The target was Cytoplasmic protein.

Target sequence: MEFDYSLDFKHIDFRSSPELYRVGKGEQGVLLVEPYKSEILPYWRFKTPEIAKESSEKIYELFLNYLEQDDFVGADMARKFLQMGYTRSRRYANHKSGRKYKANPQKAGSEEAEKQARKEVLPLEVDPVKAESAAIFKEKWTLAKTNEKYLQLMKKHRQMYEQAK

Starting minibinder: MEDIDFDLSDVPSDATPEEKKELRKRIVREVLAVKPNPTQEELKEILVRAFERLLEEGELDEDQLRIVFEAFSAILYSKNYLSLLQ

Folding the sequences together gives this model.
Amino acid sequence: MEFDYSLDFKHIDFRSSPELYRVGKGEQGVLLVEPYKSEILPYWRFKTPEIAKESSEKIYELFLNYLEQDDFVGADMARKFLQMGYTRSRRYANHKSGRKYKANPQKAGSEEAEKQARKEVLPLEVDPVKAESAAIFKEKWTLAKTNEKYLQLMKKHRQMYEQAK
Amino acid sequence: MEDIDFDLSDVPSDATPEEKKELRKRIVREVLAVKPNPTQEELKEILVRAFERLLEEGELDEDQLRIVFEAFSAILYSKNYLSLLQ
Repeated sequence: MEFDYSLDFKHIDFRSSPELYRVGKGEQGVLLVEPYKSEILPYWRFKTPEIAKESSEKIYELFLNYLEQDDFVGADMARKFLQMGYTRSRRYANHKSGRKYKANPQKAGSEEAEKQARKEVLPLEVDPVKAESAAIFKEKWTLAKTNEKYLQLMKKHRQMYEQAK
Repeated sequence: MEDIDFDLSDVPSDATPEEKKELRKRIVREVLAVKPNPTQEELKEILVRAFERLLEEGELDEDQLRIVFEAFSAILYSKNYLSLLQ
């Protein structure tokens, strides 16, 4: 069942009303699902591999704590933040400028810098720091999404709340 | 549904509350420039997809991305995006 963006998220406490939560796809809900966004976001950091390791370990600890409390929505939100850490840290992150440079050459500041920006056509450059951080988040994300109790709670949640919609 | 690629590289890493307010207005205005009169559901889909692309592209540093995260979140919580332009 698809994630439900139509809900009045400002007035919903998903710990009290888990029946309103839909798993959806990917990181859907990380911007919106409270109280878990506010509980997890302070620990979501990725600036360096060392920071990414601390972040992923803390978020995974939150994930396990949510599972211990049978709090499926909290566990699923923690899993999504780990996935988001992987998405942000992926090695192809700087490929974006493959064609946004049309908006940015005007900000180059000189004719020499503009000429350099135009030479950058489809650069697939590996960033070793982002690759290391991505592997760190991917490891914890994989542990979370394959956890047996998490999968049991997800199946129960979908059966109880996602069938009739 | 139209995809919008925001250029947010000029967002201050230490944005003040007023700069964060202006960022929310700017984001809404840029959506409206591409798609006049979107429904709330259309706005939400546009912003969610744009945020996913911002995550993958990696252009923003951590502080900028957290500011943008909160701006998108605030817009998505609004029941009437037009009120943010006031």

All structures and binding effects described here were computed, not measured.

Round 1 put F51W/E57Y/S73M into the starting binder, the first template, and was predicted to impair binding severely. In the template, F51 lay against target L31, E57 formed a salt bridge with target K100, and S73 hydrogen-bonded to target K37 and the L31 backbone. The variant could not be placed reliably. Larger side chains may have crowded target L31, but no single mutation could be blamed.

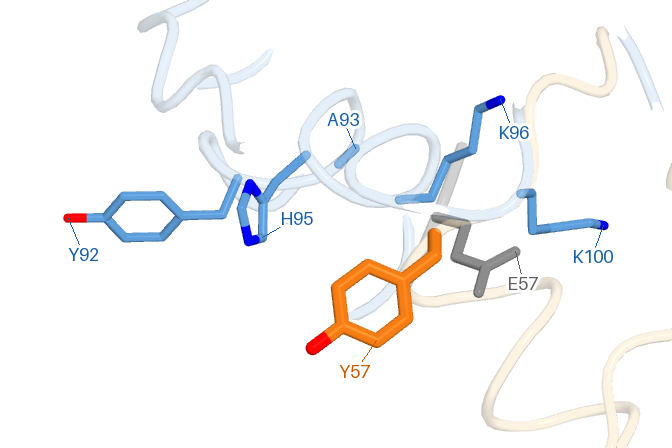
E57Y overlaid on the template's pose near target Y92, H95 and K100, with the old side chain gray, the new one orange and target residues blue. The close-ups each come from a single predicted structure, whose polar contacts are dashed; the text goes by what most predictions agree on, which may be fewer bonds.

Round 2, E62F, gave a much poorer predicted binder. On binder helix 3, E62 had paired with target R45 and hydrogen-bonded to the backbone of target F46 and K47. Phenylalanine can do neither, which probably explains why no dependable pose emerged.

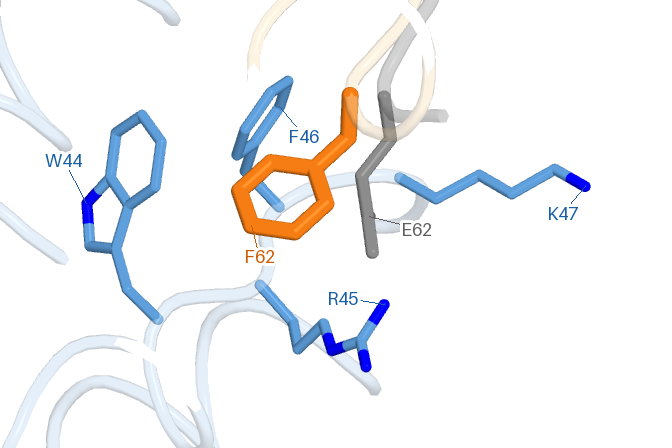
E62F overlaid on the template's pose beside target R45, F46 and K47.

In round 3, S73P was predicted to be harmful. Proline still touched target L31 but gave up serine's hydrogen bonds, and binder K44 lost contact with target Y5. The missing hydroxyl was a likely cause, perhaps along with the strain proline puts on a helix.

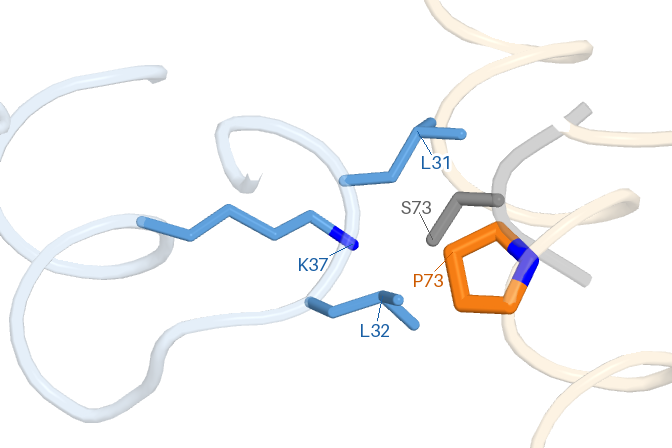
S73P with target L31, L32 and K37.

D61F, in round 4, was predicted to be very harmful. The binder's loop residue D61 had only grazed target R88, so its contacts did not explain the result, and the variant had no trustworthy pose to inspect.

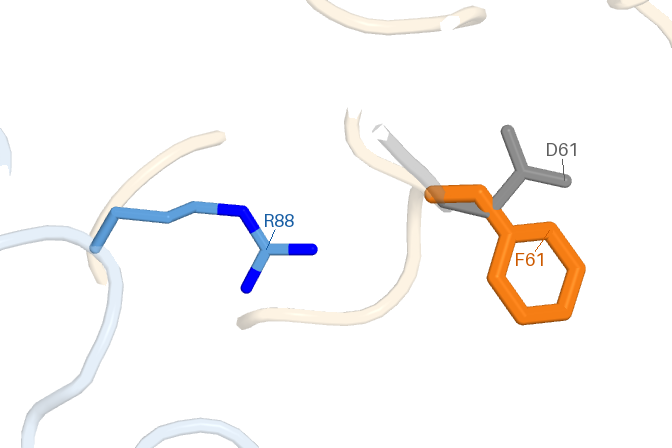
D61F overlaid on the template's pose near target R88.

Round 5 combined L55W/S73M and produced a far poorer predicted binder. Binder L55 had rested against target M84 and R88, while S73 supplied hydrogen bonds that methionine would be unlikely to replace. Either larger residue could have disturbed the fit, but the complex was too uncertain to tell.

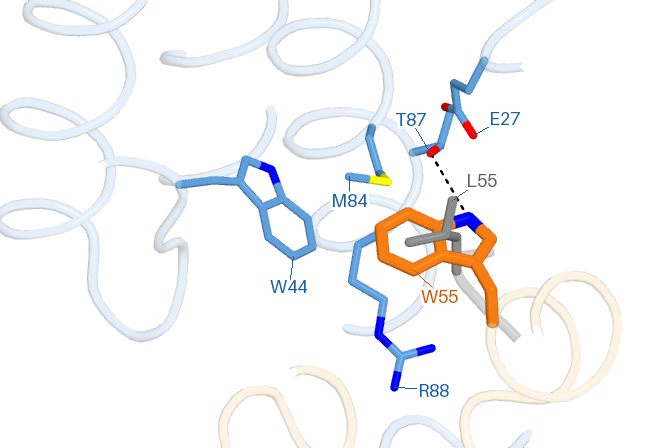
L55W with target W44, M84, T87 and R88.

Round 6 tested F51M, which was predicted to impair binding greatly. No reliable pose was found. Since methionine is also hydrophobic, the contact with target L31, or the binder's own core, may depend on the shape and rigidity of the phenyl ring.

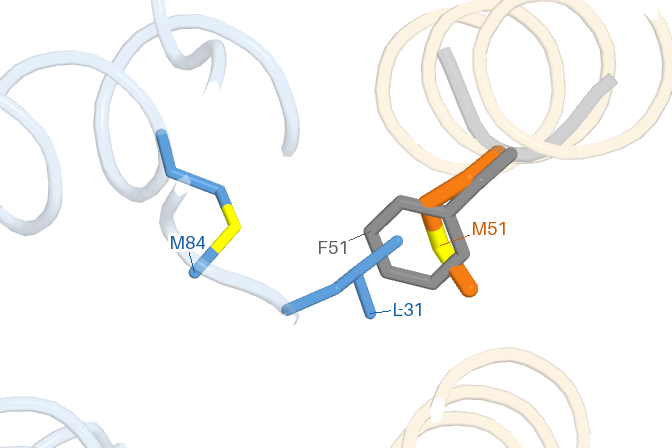
F51M overlaid on the template's pose beside target L31 and M84.

In round 7, L76D was predicted to be strongly harmful. Binder L76 had covered target L31 and L32, and the variant could not be positioned with confidence. Burying a carboxylate against these leucines would probably cost it its water with nothing in return.

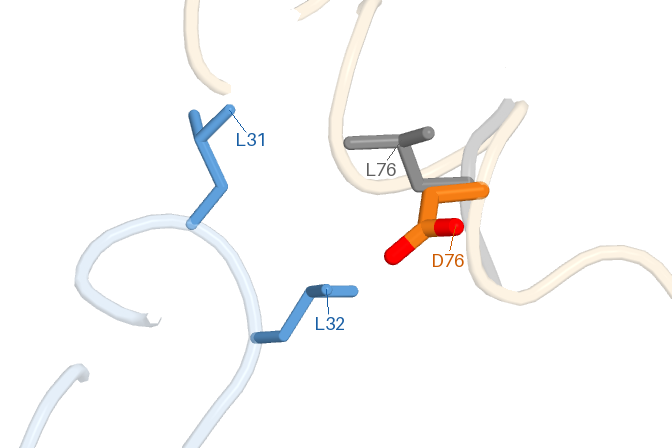
L76D overlaid on the template's pose next to target L31 and L32.

Round 8, S73D, yielded a much poorer predicted binder. Aspartate formed a salt bridge with target K37 but lost both the packing and the backbone hydrogen bond at target L31. The pose shifted, and binder K44 left target Y5. Together with S73P, this suggested that serine's small hydrogen-bond donor mattered more here than a charge pair.

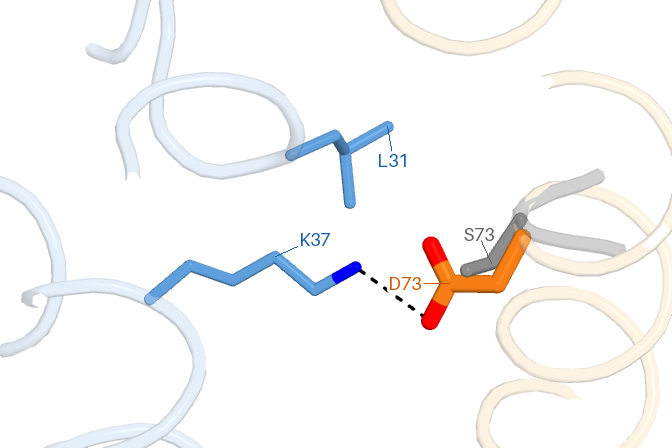
S73D with target L31 and K37, the old binder overlaid on the new pose.

Y77H, in round 9, was predicted to improve binding and was carried into the template. Histidine kept tyrosine's contacts with target F9, K10 and L32, including the backbone hydrogen bond to L32, but dropped the bond to target E34. Elsewhere, binder K44 gained a hydrogen bond to the target L7 backbone. The smaller ring may have let the helices settle more comfortably.

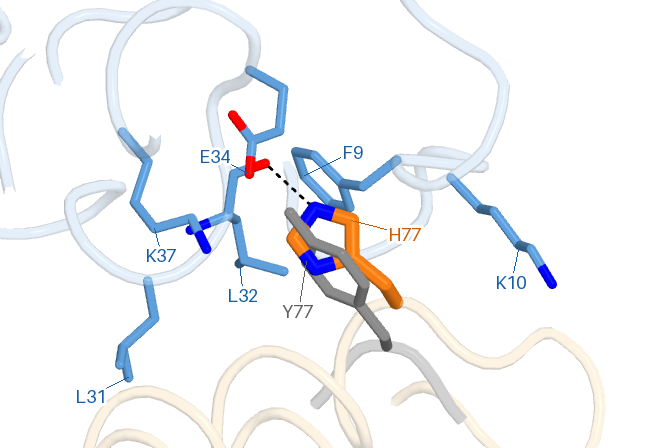
Y77H with target F9, K10, L32 and E34.

Round 10 introduced R66Y/F69L, a pair predicted to be very harmful. Tyrosine lost arginine's hydrogen bonds to the backbone of target L41 and W44. Leucine still reached target L31, L41 and M84, but not V30, K37 or F81, and the pose shifted. Lost backbone bonds and an underfilled hydrophobic pocket were both plausible causes.

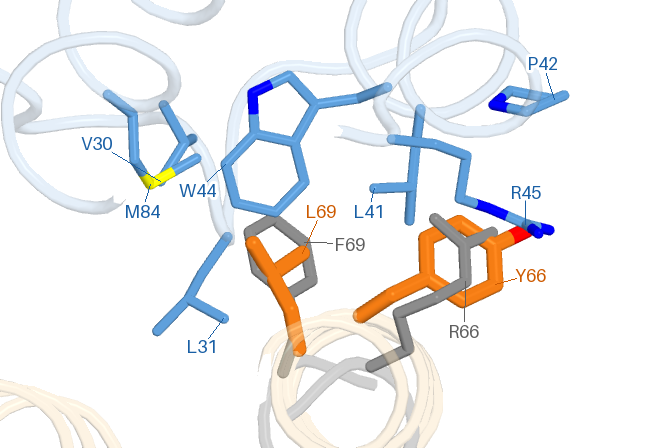
R66Y/F69L with target V30, L31, L41, W44 and M84.

In round 11, L55K/E57D was predicted to impair binding sharply. Binder L55 had nestled against target M84, T87 and R88, whereas E57 hardly reached the target in this template. A charge in place of the leucine was thus the likelier problem, although the mutations were not separated and the variant's pose was unreliable.

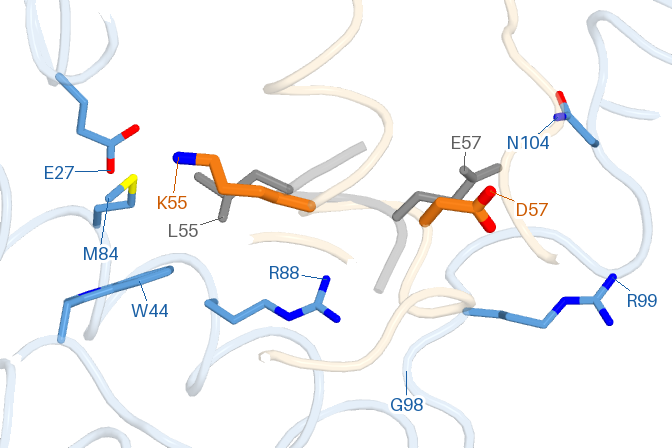
L55K/E57D overlaid on the template's pose near target M84, R88 and R99.

Round 12, G58W/L65W/H77Y, gave a far poorer predicted binder. Binder W58 lost glycine's backbone hydrogen bond to target Y92, and W65 kept target R88 but lost W44 and F46. Binder Y77 regained its bond to target E34 while leaving F9 and K10. Undoing round 9 probably contributed, and the bulky tryptophans may have added to the cost.

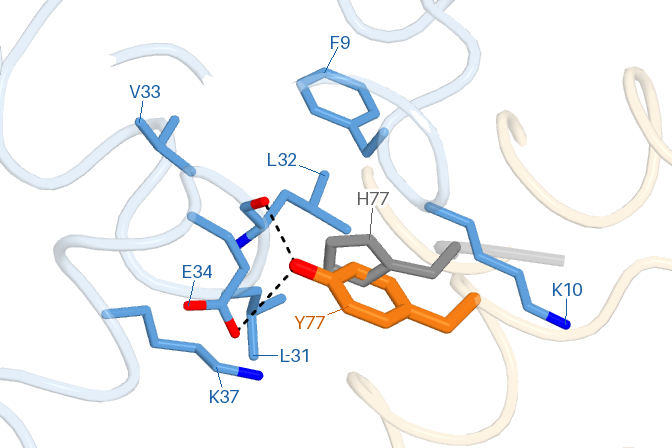
H77Y with target F9, K10, L32 and E34.

L60V/K79E, in round 13, was predicted to be helpful, and the variant became the template. Valine preserved the binder loop's backbone hydrogen bonds to target R88 and Y92. Binder position 79 traded a salt bridge with target D8 for packing against target K10 and H11, with a hydrogen bond to H11. That lysine and histidine may suit an acidic neighbor, though neither mutation was tested alone.

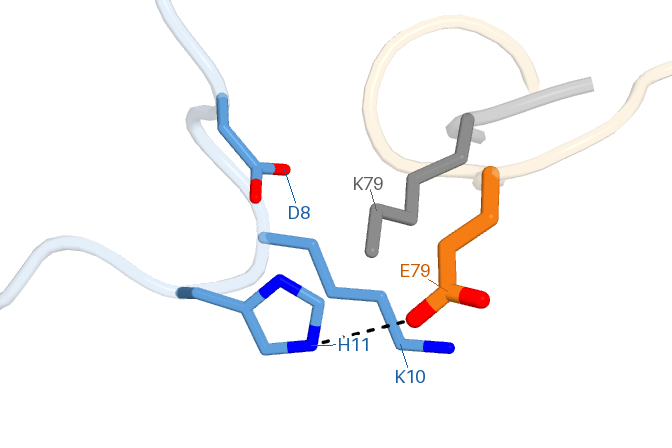
K79E with target D8, K10 and H11.

Round 14 brought in D5L/L55W/E62M and was predicted to impair binding badly. Binder L5 lost touch with target Q106, while W55 kept target M84 and R88 and exchanged T87 for W44. Methionine at binder position 62 forfeited the salt bridge to target R45 and the backbone bonds to target F46 and K47. That loss would fit round 2, but the other mutations may have shared the blame.

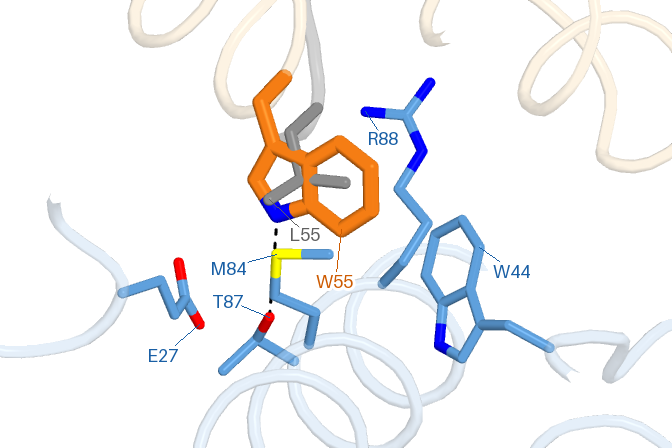
L55W with target W44, M84, T87 and R88.

In round 15, K44N/E45I/V48S made a better predicted binder, which took over as the template. On binder helix 2, N44 hydrogen-bonded to the backbone of target Y5 instead of L7 and lay against target Y5, F9 and L32. Binder I45 reached target Y5 where glutamate had made no steady contact, S48 still touched that tyrosine, and binder E41 joined them. Closer packing around the target's N-terminal loop probably helped, with the credit going to the set as a whole.

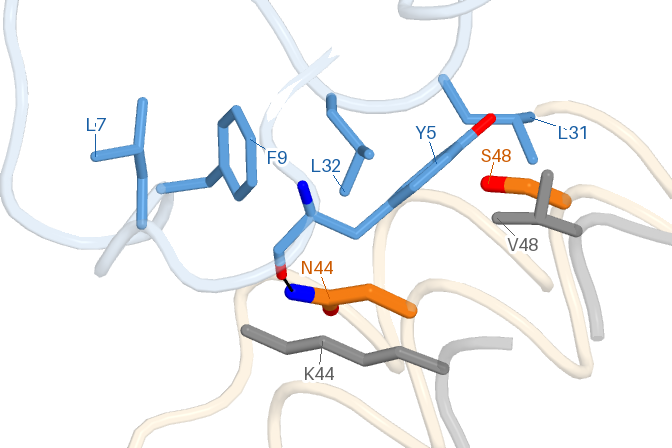
K44N/V48S with target Y5, L7, F9 and L32.

Round 16, D5S, was predicted to be harmless but no help, and the template stayed. Aspartate had only brushed target Q106, and serine made similarly faint contact with target Q106, E114 and R118, consistent with a peripheral position.

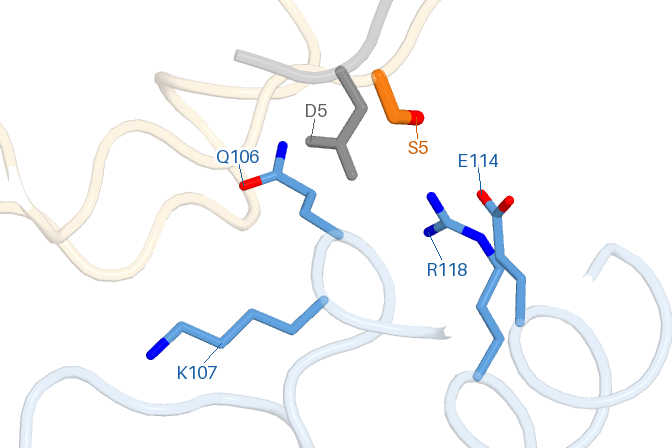
D5S with target Q106, E114 and R118.

D5N/E56K/E79D, in round 17, was predicted to be neutral and was not kept. Binder N5 made no steady contact, K56 exchanged bonds to target R91 and K100 for packing against T87, and the shorter D79 scarcely reached target K10 and H11. These exposed polar contacts may have been worth little, or opposing effects may have cancelled.

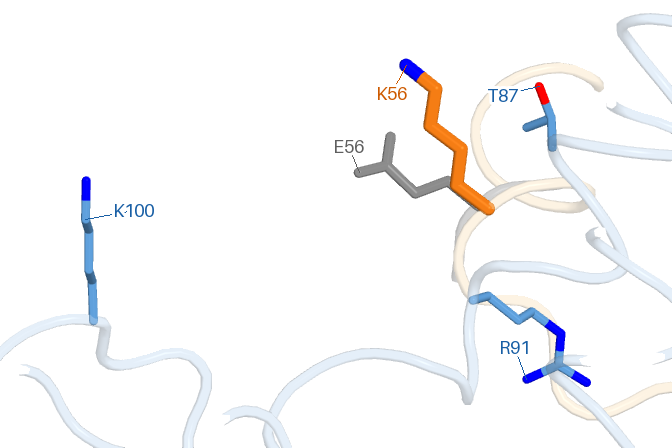
E56K with target T87, R91 and K100.

In round 18, I45R was predicted to leave binding about the same, so the template kept isoleucine. Both side chains lay against target Y5, suggesting that arginine's aliphatic stem could do the same job.

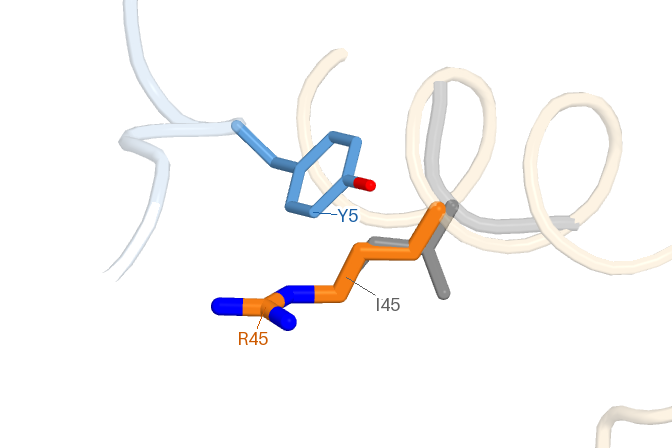
I45R with target Y5.

The best design was the round 15 template, a far better predicted binder than the start. It carried K44N/E45I/V48S/L60V/Y77H/K79E.

Final sequence: MEDIDFDLSDVPSDATPEEKKELRKRIVREVLAVKPNPTQEELNIILSRAFERLLEEGEVDEDQLRIVFEAFSAILHSENYLSLLQ

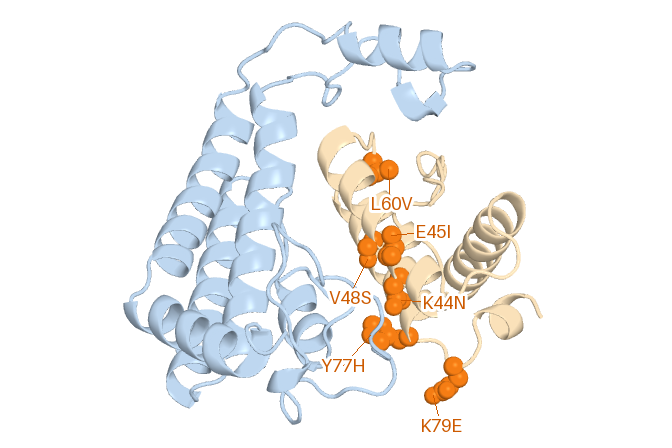
The final complex, with the target pale blue, the binder pale orange and side chains that differ from the start as orange spheres.

The predictions favored a closely fitted hydrophobic center: binder F51, F69, F72 and L76 around target L31, binder L55 against target M84 and R88, and binder L65 against target W44 and F46. Around it, they favored polar side chains that bond to the target's backbone, namely glutamate at binder position 62, serine at 73, histidine at 77 and, on evidence from combined mutations only, arginine at 66 and asparagine at 44. The best design also packed helix 2 against target Y5 and offered its loop backbone to target R88 and Y92. Binder positions 5 and 45 tolerated change, as did 56 and 79 in combination.

The predictions argued against a charge at binder position 76, methionine at 51, phenylalanine at 61 or 62, and proline or aspartate at 73, even when aspartate brought a new salt bridge. Tryptophan at 51, 55, 58 or 65, lysine at 55 and leucine at 69 appeared only in poorer combinations, so they remained suspect without being individually tested.